Side chains at the interface of a minibinder and a GCN5-related N-acetyltransferase

A helical glutamine, with aromatic, aliphatic and charged binder side chains gathered around it, is the landmark of this site on a bacterial GCN5-related N-acetyltransferase. All structures and binding outcomes here are computed predictions, not experimental measurements.

Target sequence: MKIRKADHSDVEALVSIIRASFKTVADRFNLTLENCPRHPSNCTQDWVAAALDQGVHYYILEMDEGPVGCVALEQAGPDVCYMERLAVLPDLRNQGLGRALADFALKQAKTLGCNRVEIGIIAEQLDLKDWYAKIGFTDNGEKEFPHLPFRVAFMVYALS

Starting 64-residue minibinder: MLAFEKKKEKEFEKDLKEAKKEVRKWAKENGLSMKSPEAQKALKEAIQEVRNKYREYLIFLSFF

The predicted pose of the binder on its target:
Amino acid sequence: MKIRKADHSDVEALVSIIRASFKTVADRFNLTLENCPRHPSNCTQDWVAAALDQGVHYYILEMDEGPVGCVALEQAGPDVCYMERLAVLPDLRNQGLGRALADFALKQAKTLGCNRVEIGIIAEQLDLKDWYAKIGFTDNGEKEFPHLPFRVAFMVYALS
Amino acid sequence: MLAFEKKKEKEFEKDLKEAKKEVRKWAKENGLSMKSPEAQKALKEAIQEVRNKYREYLIFLSFF
Repeated sequence: MKIRKADHSDVEALVSIIRASFKTVADRFNLTLENCPRHPSNCTQDWVAAALDQGVHYYILEMDEGPVGCVALEQAGPDVCYMERLAVLPDLRNQGLGRALADFALKQAKTLGCNRVEIGIIAEQLDLKDWYAKIGFTDNGEKEFPHLPFRVAFMVYALS
Repeated sequence: MLAFEKKKEKEFEKDLKEAKKEVRKWAKENGLSMKSPEAQKALKEAIQEVRNKYREYLIFLSFF
């Protein structure tokens, strides 16, 4: 198991991982291209390539058979990093791979100089909220957005 | 819903293009190559500022 920084040569693998991982969320919450076209289950190569060009850091988890997970980290200012696109192939979940990716991203955020890491999740995803809480994220409010068919719960991890 | 998202996407792309144009103009006025460290830092900061302006549209979803 190895986690490394991704580049443009990884775009196809990243898109495949993100789409496969987020499809299970989309199925659970009835998210479609029509009602939530920007949901990561609809991810395209152009989205990932543009994010890389715009300074978003992608990290890819590789196993013997190839890429199986990823996470994105964006430094939005001197104090805050956003962690996004935490994904593990559905068949490989519950083996600690998601935790390994999250821990890696938190370490990278500290190296980048961020004082905190922020995330957004579907508010109704209470099992995921509990999972993040066990890592050390705490509640940071909820909000509805006109373009999303669900409430977003925000959580924060203090890096000091 | 779809029309709102297409509108926001176009606004984001327009603002991003304009921000990059302003950095190129600034670099030219200061005799800097766009490959220079100074211009690259300015470009990164300008891009991030536009992304911050559209933060509420951009989705922060961490998922399994």

That glutamine is target Q54. Both binder helices touch it, the second continues past target strand residues E74, A76 and Y82, and a C-terminal tail follows. Each trial changes the parent sequence, meaning the best design so far, and is compared with it.

Trial 1, F12D, is strongly disfavored by the calculation. Binder F12, on the first helix, rests against target Q54, whereas the aspartate variant cannot be placed reliably on the target. A short, charged side chain probably cannot replace the ring's broad packing surface.

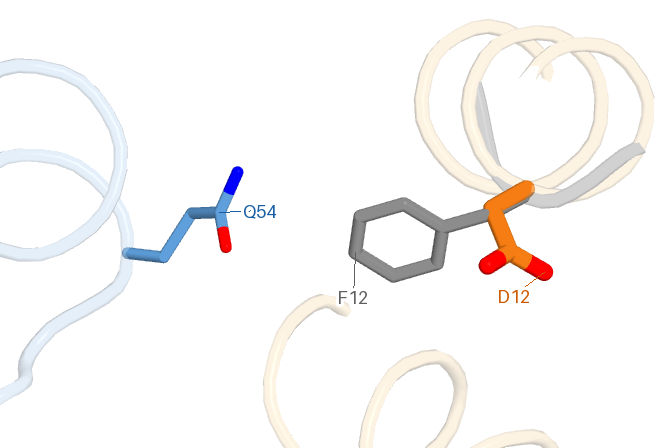
F12D overlaid on the parent's pose near target Q54, with the old side chain gray, the new one orange and target residues blue. In every panel, a dashed line is a polar contact in that particular model; only those that persist from model to model count as bonds in the text.

In trial 2, R55F is predicted to destabilize the complex severely. Binder R55, on the second helix, lies against target Y82, and with phenylalanine no dependable binding mode emerges. An aromatic ring might seem a natural partner for tyrosine, but arginine's reach or charge appears to matter more.

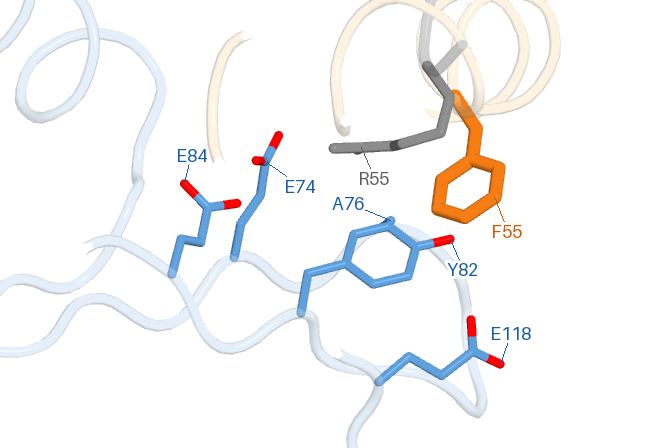
R55F with target E74, Y82 and E84.

Trial 3 tries R51K, which is predicted to bind much more weakly. From the second helix, binder R51 hydrogen-bonds to target Q54 and forms a salt bridge with target E74. Lysine keeps the charge yet leaves the docking uncertain, suggesting that linking these residues takes arginine's branched guanidinium group.

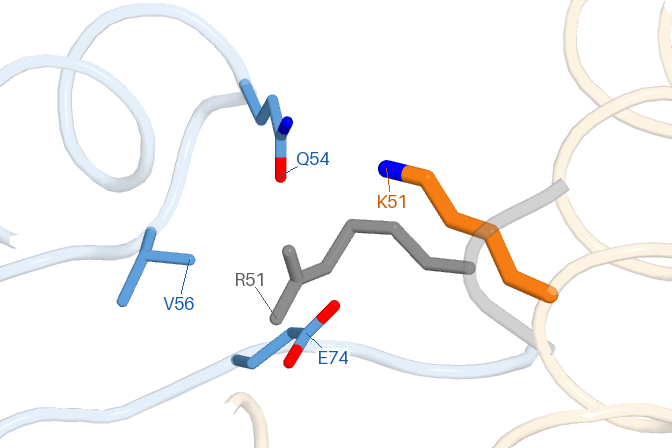
R51K with target Q54, V56 and E74.

F64Q, in trial 4, is predicted to be neutral. The binder's terminal phenylalanine sits among target L86, V88, R93, G98 and W131. Glutamine instead touches target L128 and W131, while binder R51 loses its packing against target E74. The tail seems able to settle in different ways. The parent sequence stays.

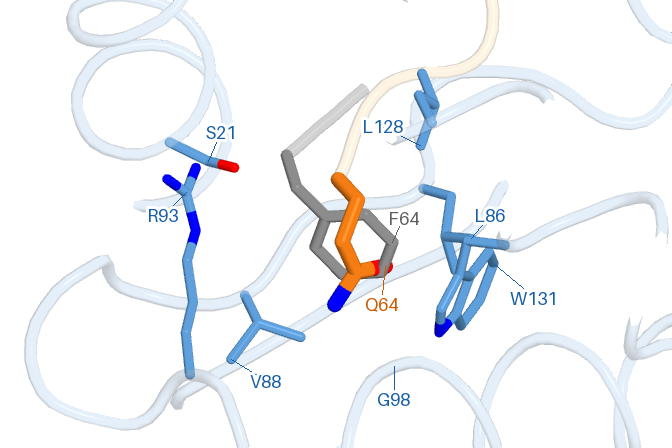
F64Q with target L86, V88, R93, L128 and W131.

With F12S in trial 5, binding is predicted to diminish sharply. The ring that covers target Q54 is gone, and the binder's placement becomes unreliable. Since uncharged serine fares as poorly as aspartate, lost hydrophobic bulk is a likelier explanation than charge alone.

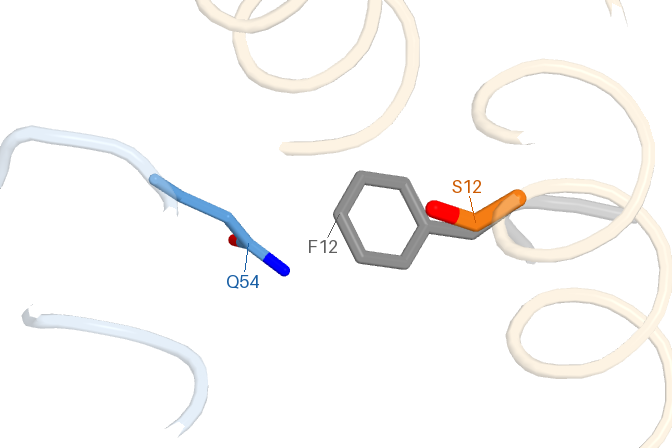
F12S overlaid on the parent's pose near target Q54.

Trial 6, F60S, is predicted to be deleterious. Binder F60, early in the tail, leans on target E84, and the serine variant has no well-defined bound position. The large ring may help seat this stretch in a way a small hydroxyl cannot.

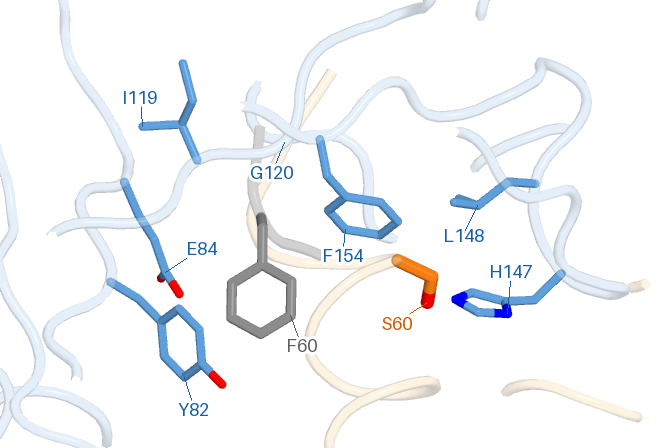
F60S overlaid on the parent's pose near target Y82, E84, L148 and F154.

In trial 7, R55K is heavily disfavored by the calculation. Where arginine lies along target Y82, lysine yields no trustworthy model of the complex. Positive charge is apparently insufficient, perhaps because an amine lacks the flat face that guanidinium can offer a ring.

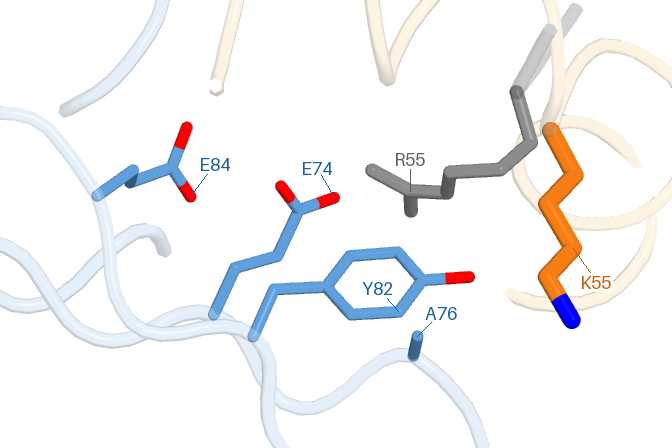
R55K with target E74, A76, Y82 and E84.

Trial 8 makes L2Y, and predicted binding is essentially unchanged. Binder L2, at the start of the first helix, only grazes target P37, and tyrosine finds no lasting partner. Elsewhere, binder I59 gains packing with target F154 while binder R51 loses packing with target E74. The change is not kept.

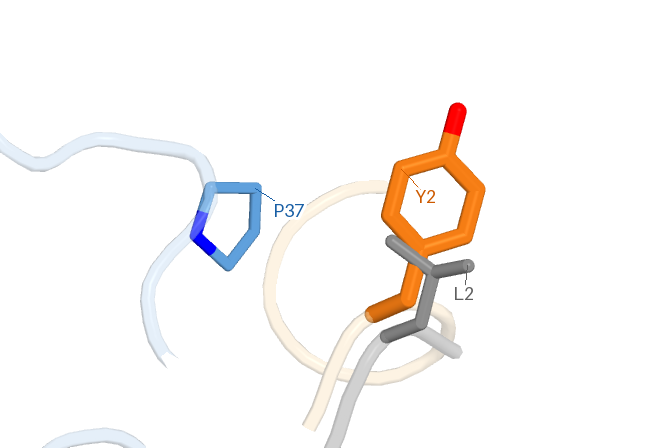
L2Y with target P37.

R51Y, in trial 9, is predicted to destabilize the complex, though less drastically than lysine does. Arginine's links to target Q54 and E74 give way to an uncertain binding mode. Tyrosine can donate a hydrogen bond but cannot form a salt bridge, so both replacements plausibly supply only part of what arginine does.

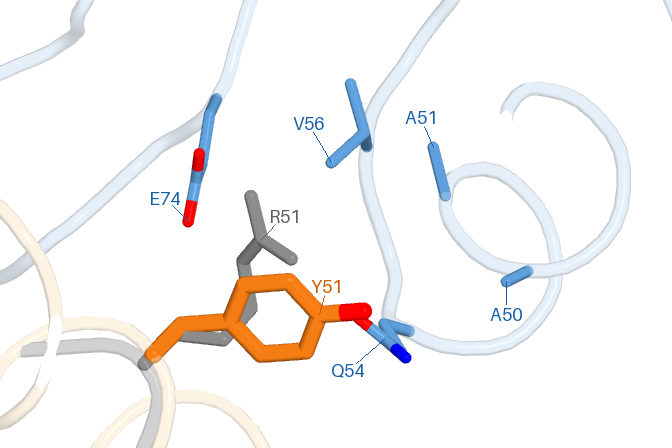
R51Y overlaid on the parent's pose near target Q54, V56 and E74.

Trial 10, K44Q, is predicted to boost binding. Binder K44, on the second helix, has no persistent target contact, whereas glutamine hydrogen-bonds to the backbone of target Q54. The shorter, neutral amide seems better placed to meet the main chain there. K44Q joins the parent sequence.

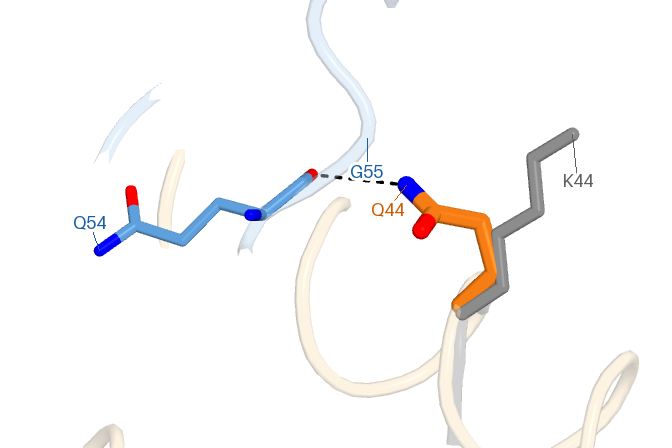
K44Q with target Q54 and G55.

In trial 11, E56K is predicted to bind more weakly than this new parent. Binder E56, late in the second helix, forms a salt bridge with target K143 and touches target F145. Lysine preserves the F145 contact but loses the bridge, and putting like charges together probably adds to the cost.

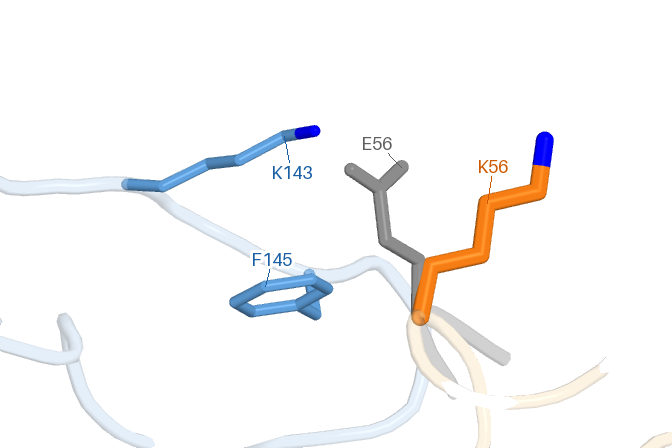
E56K with target K143 and F145.

Trial 12 tries R55L, which is predicted to be highly deleterious. In the current parent, binder R55 pairs with target E74 as well as lying against target Y82. The leucine variant cannot be docked with confidence. Aromatic, aliphatic and amine replacements are all disfavored, pointing to a need for arginine's shape and charge together.

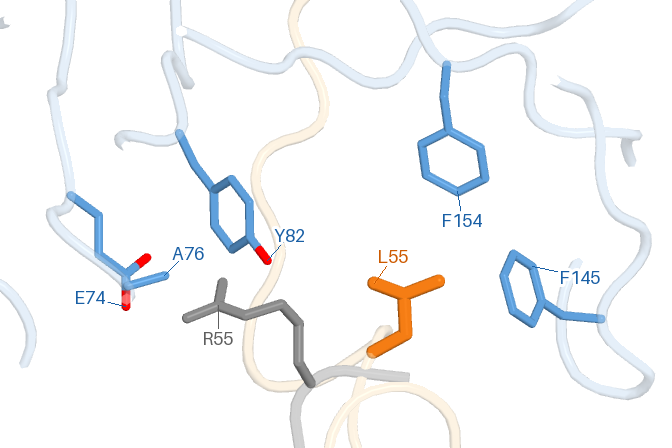
R55L with target E74, A76 and Y82.

Q48F, in trial 13, is disfavored by the calculation. Binder Q48, on the second helix, hydrogen-bonds to target E74 and fits against E74 and A76. Phenylalanine touches target Q75 instead. Although binder F12 regains contact with target Q54, the new packing apparently does not repay the lost polar bond.

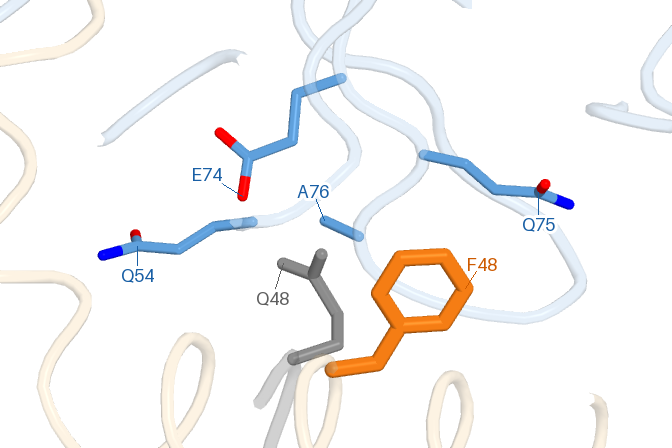
Q48F with target Q54, E74, Q75 and A76.

With L16F in trial 14, binding is predicted to diminish. Leucine and phenylalanine both reach from the binder's first helix to target Q54, so the contacts do not explain the difference.

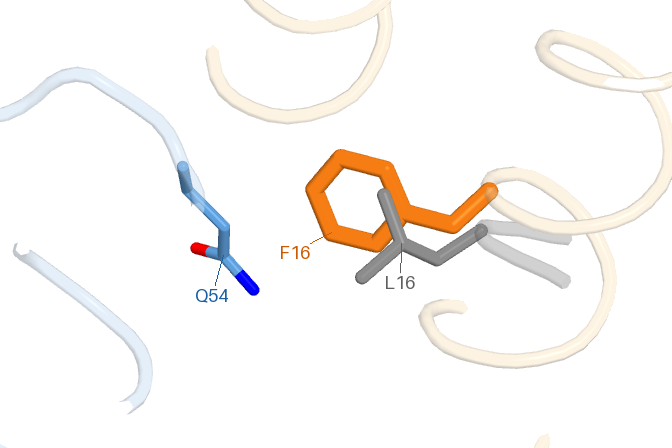
L16F with target Q54.

Trial 15, L61G, is predicted to stabilize the complex. In the parent, this tail leucine merely brushes target E84 and R85. Glycine makes a backbone hydrogen bond to R85, while binder I59 loses contact with target L148. Removing the side chain may let the main chain approach more closely. L61G is carried forward alongside K44Q.

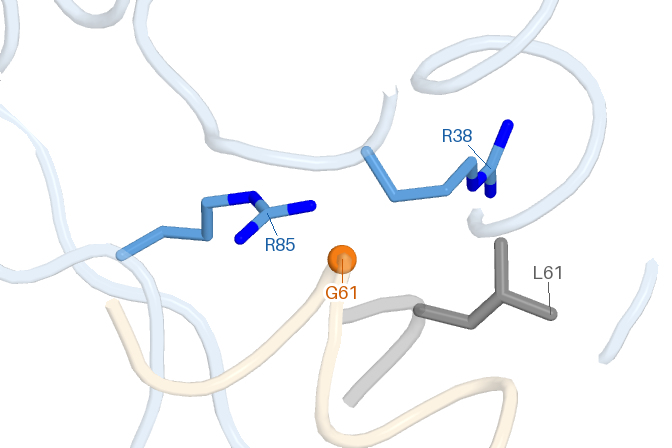
L61G with target R38 and R85.

In trial 16, I59G is predicted to be beneficial. At the base of the tail, isoleucine's packing against target F154 gives way to a backbone hydrogen bond to target R85, and the binder shifts. Target R38 gains a salt bridge with binder E9 and a hydrogen bond to the backbone of binder L58, and binder Q48 now touches target Q75. Binder Y57, F60 and F63 lose packing with target R38, L148 and G120, respectively. Glycine's flexibility plausibly permits this exchange of packing for polar bonds. I59G enters the parent sequence.

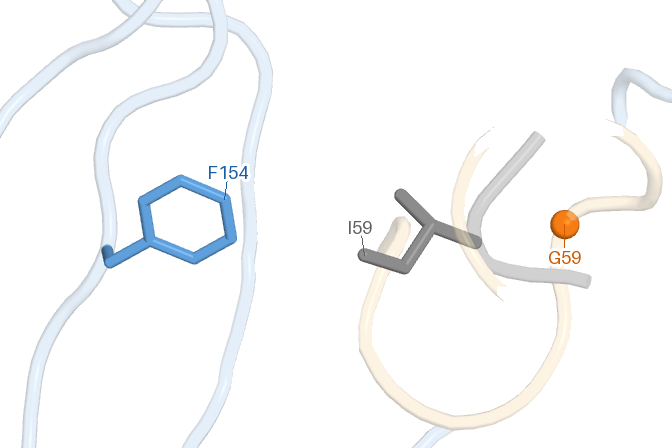
I59G with target F154.

Trial 17 makes F64L, which is predicted to be neutral. Binder F64 now rests on target F22, H39 and P40. Leucine retains only P40, and binder E56 loses packing with target H147. As with glutamine earlier, the terminal ring appears dispensable, but the change is not adopted.

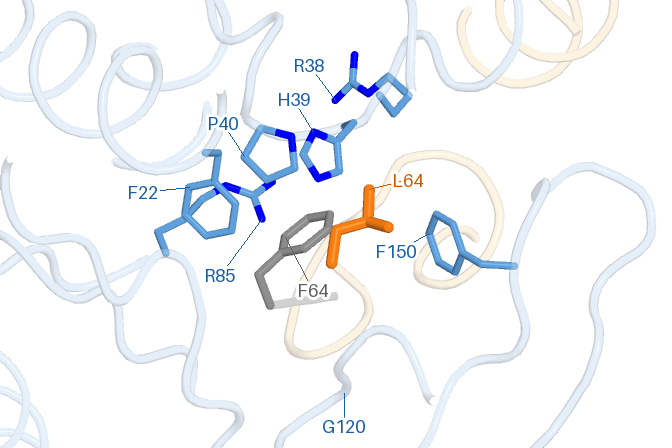
F64L with target F22, H39 and P40.

The best design overall is K44Q+I59G+L61G, predicted to bind far more tightly than the starting design and with a confidently modelled interface.

Its sequence: MLAFEKKKEKEFEKDLKEAKKEVRKWAKENGLSMKSPEAQKALQEAIQEVRNKYREYLGFGSFF

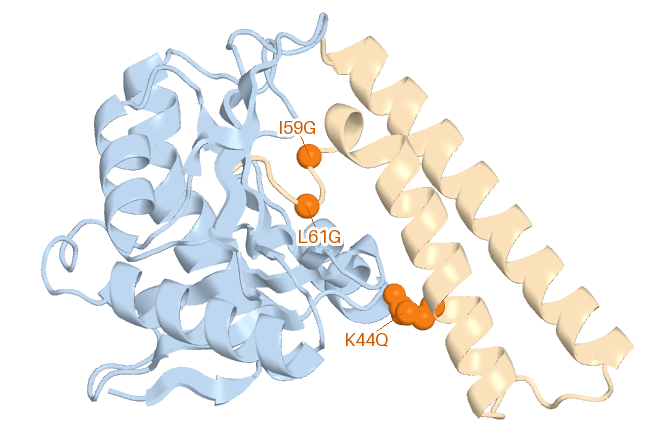
The whole final complex, with the target pale blue, the binder pale orange and side chains that differ from the start as orange spheres.

Against this target, the predictions favor a polar face on the binder's second helix, directed at target Q54, E74 and Y82. Binder positions 51 and 55 call for arginine, and even lysine is a poor substitute. Glutamine suits binder position 44, where it reaches the backbone of target Q54, and position 48, where it bonds to target E74. On the binder's first helix, F12 and L16 are the preferred hydrophobic residues.

In the tail, the predictions favor glycine at binder positions 59 and 61, whose backbones bond to target R85, E74 and E84 in the final model. Binder positions 2 and 64 tolerate the replacements tried. The binder changes to avoid are small polar residues at 12, aromatic rings at 16, 48, 51 or 55, and leucine at 55. Lysine at 56 and serine at 60 are also disfavored, although those comparisons precede the glycine changes that rearrange the tail's contacts.